User: The target is a HIT domain-containing protein from Ectocarpus: MTSGIESEYSIGSQPFGHYKETPPVPIENIKGFRVGRDGWKEVFHLFFKNCDHPALQDQIYFQDERFMVIYDGYPKARHHLLLMPRPSFLDVIRPSDLRREHLSALRQMHALGRAVAEGLSQQGIGEIRIGVHAVPSMEPLHMHIISQDFDSERMRMPRHWNIFTTDIFLEPAWIEEMLERHGCLQLDMER

The starting design is a 64-residue minibinder: MSEKLKKLIKELIELLKDMRKKGSPSEEEIKRMKELIREIKKESSDPDIRLKVINIIIKYLISN

Structure prediction before any mutation:
């Protein structure tokens, strides 16, 4: 049985716009918006609060009552979107906080991610991956929709092991299966 | 778990331990680690093996 969520977000039932090739503008560089030292957890909330603000519309790829899909302000590939559930729909800070009760919302998130990725592929954009970083740099929970034309090994910070972005990149199907099997992801993050 | 998979995981752990001791991994070590992770994925599609590998990486390279 197909879920009603998957049919709602299929490429044929939800028209997604053309991917805008002009470089995205980080929200802190948009007139009228500021982020403080806690930008890593403020940015997504600024989008939620101001989702209808005219100045942000060029940075928003898609939105509805449950989700926002924005252009990553600091893309790691030629095509890089962030899919974010609104807190009113799914209020989870990081992947290690996911529990079995979140499966329904997570499946909807995944269905939207697949529909967006399929739409990008039909625009001639190459291979697209969908996933969540196990050790995210931003909060709250978000899913990456990203083309595979950048080499993550070229990001260099002595203490940042971002070389594992693709290998610590949790695919949504894997997350769903772990929640079904174990009720949580069992990531060893408490150390 | 196959003997090949056990060997790959053991080799990954030893590599990660060496990289952690150095504090700054070489390009060769990074390349070898990615090869090992890819070979482990080819050897098993078990999501619990994937979890094991993720937690090994967290333990040696991200935690602390």
């Amino acid at each position: 049985m197909t879920s009603g969520i998957e049919s709602e977000y299929s490429i044929g039932s939800q028209p997604f716009g053309h991917y805008k090739e002009t470089p995205p503008v980080p929200i802190e560089n948009i007139k009228g918006f500021r982020v403080g030292r806690d930008g890593w957890k403020e940015v997504f909330h600024l989008f939620f609060k101001n989702c209808d603000h005219p100045a942000l519309q060029d940075q928003i790829y898609f939105q509805d009552e449950r989700f926002m899909v924005i252009y990553d302000g600091y893309p790691k590939a030629r095509h890089h979107l962030l899919l974010m559930p609104r807190p009113s729909f799914l209020d989870v800070i990081r992947p290690s906080d996911l529990r079995r009760e979140h499966l329904s919302a997570l499946r909807q998130m995944h269905a939207l991610g697949r529909a967006v990725a399929e739409g990008l592929s039909q625009q001639g954009i190459g291979e697209i991956r969908i996933g969540v970083h196990a050790v995210p740099s931003m909060e709250p929970l978000h899913m990456h929709i990203i083309s595979q034309d950048f080499d993550s090994e070229r990001m260099r910070m002595p203490r940042h092991w971002n070389i594992f972005t693709t290998d610590i990149f949790l695919e949504p199907a894997w997350i769903e299966e772990m929640l079904e099997r174990h009720g949580c992801l069992q990531l060893d993050m408490e150390r | 778990m196959s003997e090949k998979l056990k060997k790959l995981i053991k080799e990954l752990i030893e590599l990660l331990k060496d990289m952690r001791k150095k504090g700054s991994p070489s390009e060769e070590e990074i390349k070898r680690m990615k090869e090992l992770i890819r070979e482990i994925k080819k050897e098993s599609s078990d999501p619990d093996i994937r979890l094991k590998v993720i937690n090994i990486i967290i333990k040696y390279l991200i935690s602390n």

Where do they meet?

Expert: Mainly along the binder's third helix, which lies against target Ile168, Trp174, Met178 and Leu187, with charged Glu171 and Arg181 nearby. All structures and binding outcomes here are computed predictions, not measurements. Residues numbered up to 64 are the binder's and higher ones the target's. Each variant is built on, and compared with, the incumbent, the best design so far.

User: Is my colleague right that Asn55 to Ile with Ser63 to Glu binds more poorly than the start?

Expert: Yes, by prediction. Asn55 hydrogen-bonds to the backbone of Gln186 and Asp188, which isoleucine's side chain cannot do. Ile55 meets Met189 instead, Glu63 finds no steady partner, and the pose shifts.

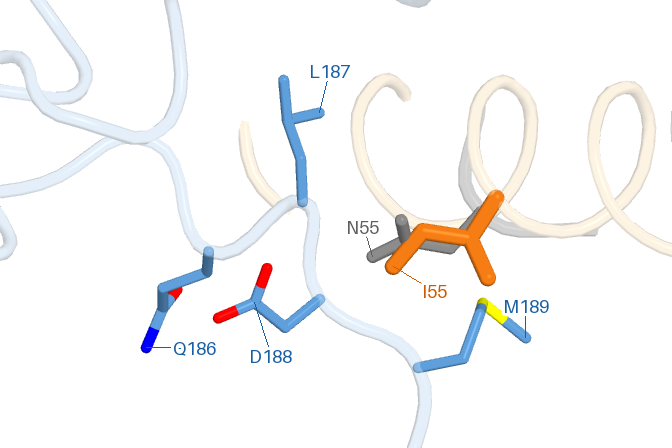
Asn55 to Ile near target Gln186 and Asp188, with the old side chain gray, the new orange and target residues blue. Only one of the repeated predictions is pictured each time, with dashes for its possible hydrogen bonds; the description keeps to bonds found in a majority of the models.

User: Quick check on Arg50 to Lys with Ile57 to Gln: gain, loss or wash?

Expert: A predicted gain, making this the incumbent. Lys50 keeps the Glu171 salt bridge and Trp174 contact but loses a bond to Phe169's backbone. In a shifted pose, Gln57 trades hydrophobic packing for hydrogen bonds to Asp167's backbone and side chain, a plausible source of the gain.

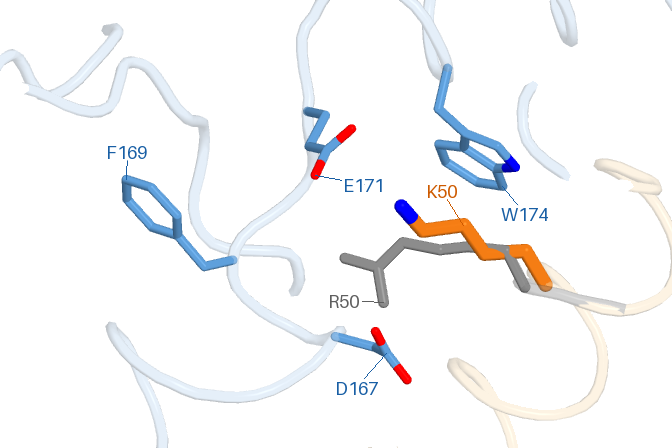
Arg50 to Lys near target Phe169, Glu171 and Trp174.

User: Is Ile37 to Arg with Ser63 to Leu favourable?

Expert: Yes, strongly in the prediction, and it becomes the incumbent. Arg37 still touches Thr166, adding a salt bridge to Asp167 and a hydrogen bond to Thr165's backbone. Leu63 rests against Val135, Ile168 and Arg191, where serine had no steady contact. Either could help, although Lys50's salt bridge disappears.

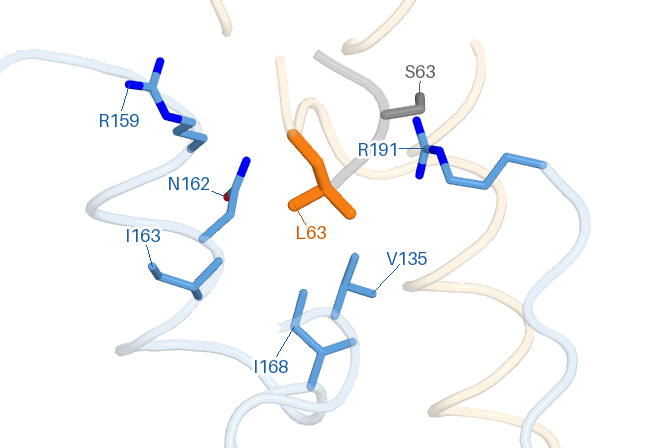
Ser63 to Leu near target Val135, Ile168 and Arg191, with the old binder laid onto the new pose.

User: Does Leu61 to Phe with Leu63 to Arg raise affinity?

Expert: No, predicted affinity is about unchanged, so the incumbent stays. The pose shifts and Arg63 gives up leucine's packing, but Phe61 reaches Val135, Arg159 and Ile163, perhaps compensating.

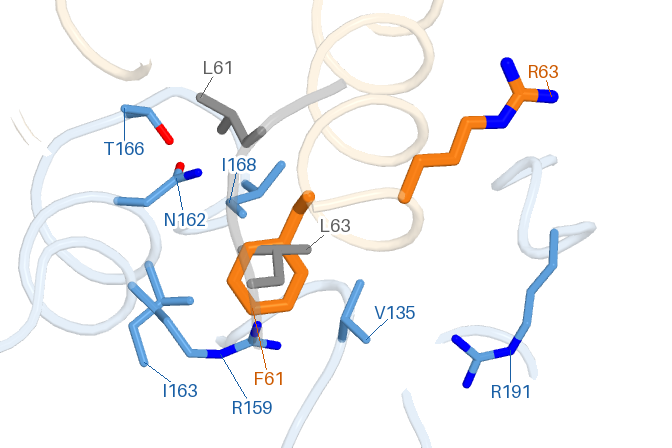
Leu61 to Phe and Leu63 to Arg near target Val135, Ile163 and Ile168.

User: Your verdict on Arg37 to Phe with Asn64 to Thr: tighter, looser or the same?

Expert: Much looser, as modelled. Phe37 touches Thr166 but can form neither the Asp167 salt bridge nor the Thr165 hydrogen bond. Asn64 only grazed the target, so position 37 is the likelier cause.

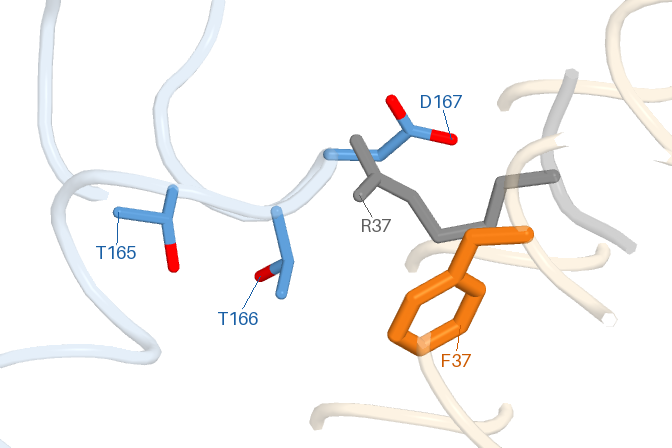
Arg37 to Phe near target Thr165, Thr166 and Asp167.

User: My colleague expects Asn55 to Gln with Leu61 to Ala to bind more poorly. True?

Expert: Yes, far more poorly by prediction. The longer Gln55 keeps the bond to Gln186 but misses Asp188. Little Ala61 loses leucine's contacts with Asn162, Thr166 and Ile168, along with its backbone bond to Arg191.

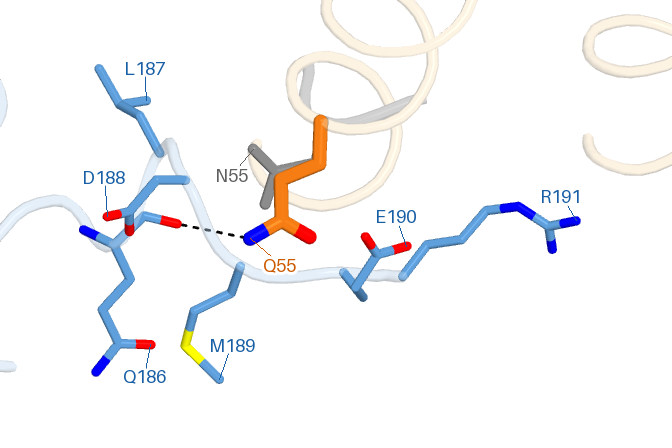
Asn55 to Gln near target Gln186, Asp188 and Met189.

User: Lys50 to Arg with Asn64 to Val: gain, loss or wash?

Expert: A large predicted loss, even though Arg50 adds salt bridges to Asp167 and Glu171. Val64 has no steady contact, and binder Ile58 and Leu61 lose their backbone bonds to Arg191. A disturbed binder tail may outweigh the new charge pairs.

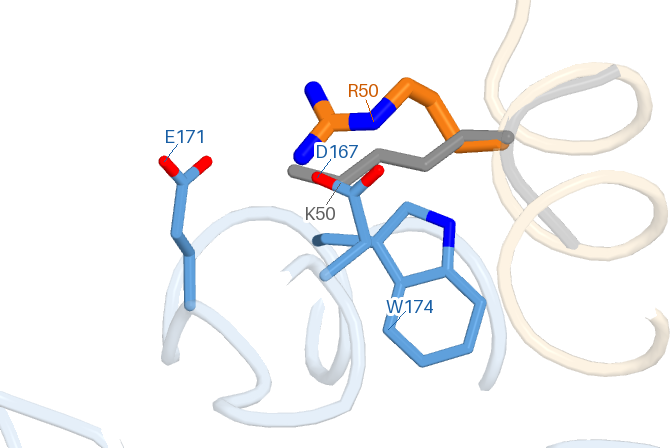
Lys50 to Arg near target Asp167, Glu171 and Trp174.

User: Would Asp46 to Glu with Leu51 to Arg be favourable?

Expert: No, it is predicted to be very unfavourable. Glu46 keeps the charge yet loses the Arg181 salt bridge, suggesting that length matters. Arg51 hydrogen-bonds to Gln186 but loses Leu187 and brings charge against hydrophobic Trp174 and Met178. The pose shifts too.

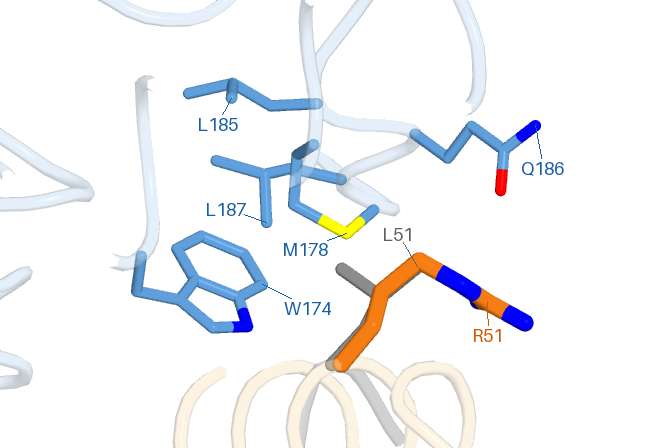
Leu51 to Arg near target Trp174, Met178 and Gln186.

User: Is Arg20 to Glu with Lys50 to Gln a gain in affinity?

Expert: No, computed affinity is comparable, and neither edit is kept. Glu20 turns a like-charge encounter with Arg191 into a salt bridge, and Gln50 bonds to Asp167 while staying on Trp174. Binder Leu63 loses touch with Arg191, possibly offsetting this.

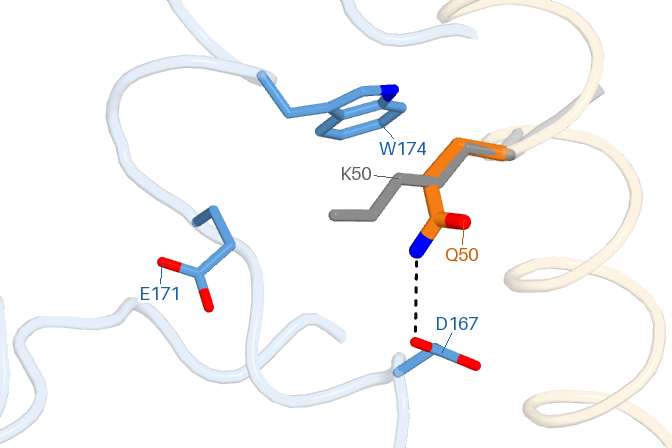
Lys50 to Gln near target Asp167 and Trp174.

User: Val53 to Asp with Leu63 to Ile: tighter, looser or the same?

Expert: Predicted to be far looser, with no reliable placement on the target. Val53 sat at the edge of Asp167, so aspartate may be repelled. Isoleucine's branching might also fit Leu63's spot poorly.

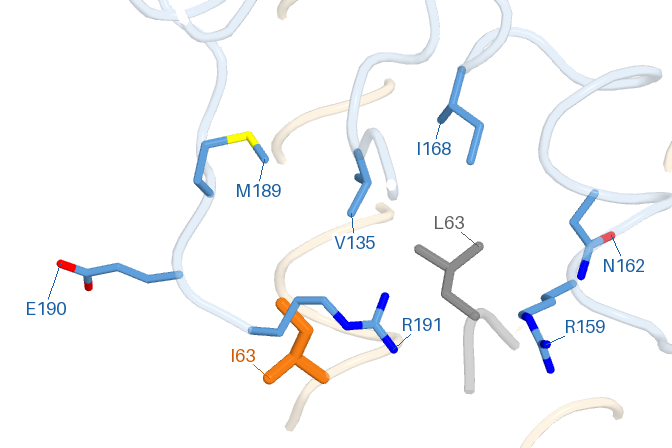
Leu63 to Ile near target Val135, Ile168 and Arg191, with the variant laid onto the incumbent's pose.

User: Does Leu51 to Asp with Asn55 to Lys weaken binding, as my colleague thinks?

Expert: Yes, greatly in the model, which finds no trustworthy pose. Aspartate would put charge against Trp174, Met178 and Leu187, while lysine probably cannot reproduce Asn55's bonds to the target backbone.

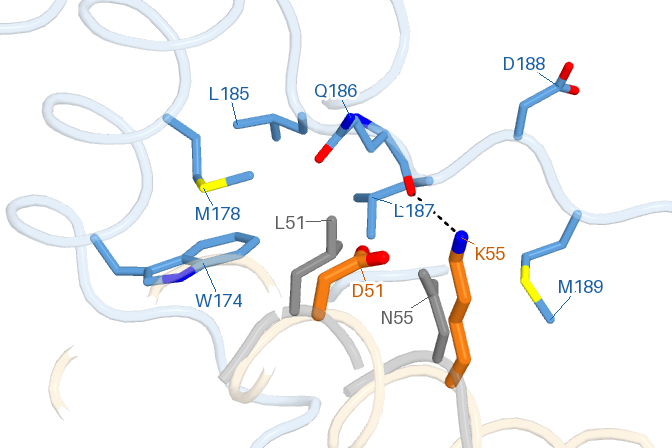
Leu51 to Asp and Asn55 to Lys near target Trp174, Met178 and Asp188.

User: A quick call on Met33 to Leu with Ile58 to Pro: gain, loss or wash?

Expert: A large predicted loss, leaving the pose uncertain. Met33 only brushed Thr166, whereas Ile58 nestled against Ala134, Val135 and Leu187. Proline lacks a backbone NH and probably distorts the third helix.

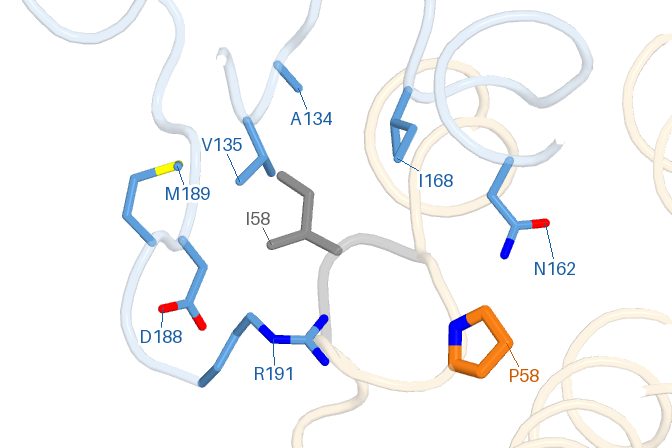
Ile58 to Pro near target Ala134, Val135 and Arg191, with the variant laid onto the incumbent's pose.

User: Is Ile54 to Asp with Ile62 to Ser a favourable change?

Expert: No, the prediction is much worse and yields no dependable pose. Ile54 lay against Leu170, Trp174 and Asp167, so aspartate would likely bury a charge beside another acid. Serine also removes the bulk that met Pro158.

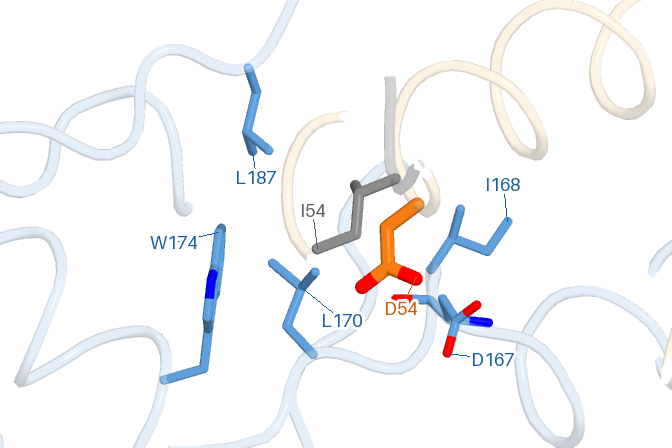
Ile54 to Asp near target Asp167, Leu170 and Trp174, with the variant laid onto the incumbent's pose.

User: Does Ile9 to Leu with Lys59 to Tyr improve affinity?

Expert: No, it lowers predicted affinity. Neither new residue steadily touches the target, and Lys59 only skimmed Arg191. Arg37's salt bridge to Asp167 disappears, but the local contacts do not explain why.

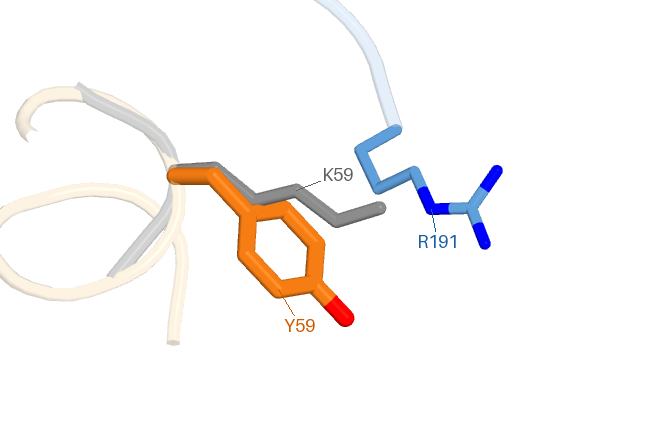
Lys59 to Tyr near target Arg191.

User: What is the verdict on Ile62 to Gln with Leu63 to Phe?

Expert: Looser, by prediction. Gln62 keeps the backbone bond to Asn162 but leaves Pro158. Phe63 retains Val135 and Ile168 but loses Arg191, as does Leu61's backbone. The tail seems less snugly seated.

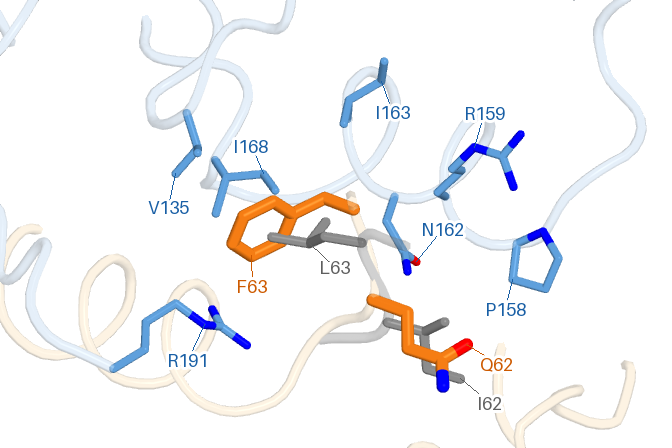
Ile62 to Gln and Leu63 to Phe near target Val135, Pro158 and Arg191.

User: My colleague thinks Asp46 to Arg with Asp48 to Asn binds more poorly. Do you agree?

Expert: Yes, the predicted drop is large. Both salt bridges to Arg181 vanish and the pose shifts, though Asn48 still bonds to His182. Arg181 appears to favour acidic partners.

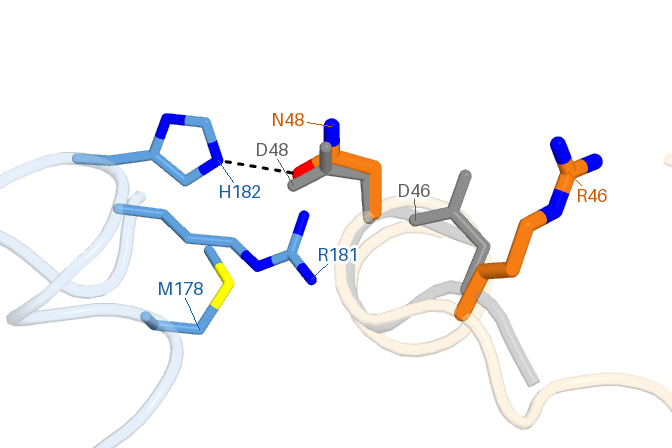
Asp46 to Arg and Asp48 to Asn near target Arg181 and His182.

User: Leu51 to Phe with Val53 to Ile: gain, loss or wash?

Expert: A large computed loss. Phe51 reaches His182 and Leu185 but leaves Leu187, while Ile53 remains peripheral. The pose shifts and Arg37 loses Thr165 and Thr166, so the ring may be too bulky.

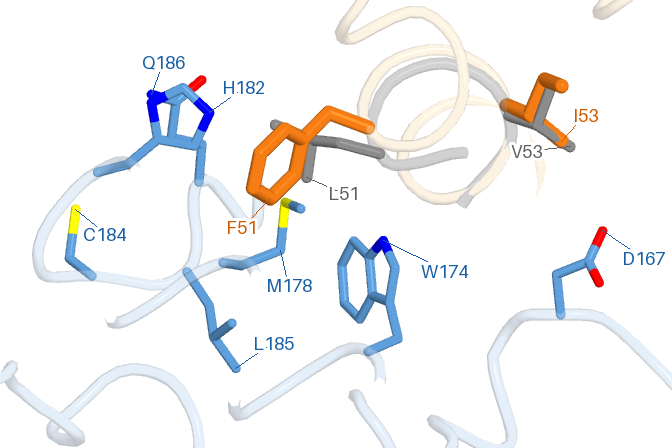
Leu51 to Phe and Val53 to Ile near target Asp167, Trp174 and Met178.

User: Is Ile49 to Val with Gln57 to Ile favourable?

Expert: No, strongly unfavourable as modelled. Ile57 touches Ile168 but forfeits the hydrogen bonds to Asp167, and Arg37 loses its salt bridge there. Position 49 makes no steady contact either way, which points to Gln57 as the important residue.

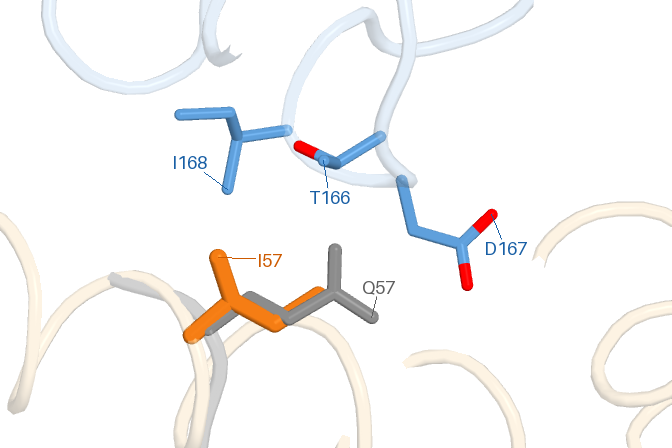
Gln57 to Ile near target Asp167 and Ile168.

User: Which design is best overall?

Expert: The incumbent carrying Ile37 to Arg, Arg50 to Lys, Ile57 to Gln and Ser63 to Leu. It has a confidently modelled interface and is predicted to bind far better than the start: MSEKLKKLIKELIELLKDMRKKGSPSEEEIKRMKELRREIKKESSDPDIKLKVINIQIKYLILN

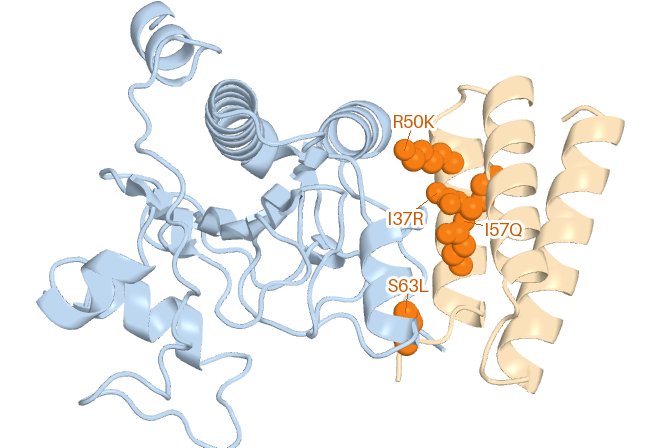
The final complex, target pale blue and binder pale orange, with side chains changed from the start as orange spheres.

User: What does this target want from a binder?

Expert: Edits came in pairs, so individual roles are inferred. The predictions favour a hydrophobic core of Leu51, Ile54 and Ile58 against the target surface running from Trp174 and Met178 to Val135. Bulky nonpolar residues at 61 to 63 extend it, though Phe61 may make up for losing Leu63.

Around that core, they favour matched polar partners: Arg37 and Gln57 for Asp167, Asp46 and Asp48 for Arg181, and Asn55 for the backbone of Gln186 and Asp188. Position 50 appears to accept lysine or glutamine against Trp174.

They disfavour charge at 51 or 54, an aromatic ring at 51, an acid at 53, proline in the third helix, and small residues at 61 or 62. Extra salt bridges alone do not ensure a predicted gain, especially when established contacts loosen elsewhere.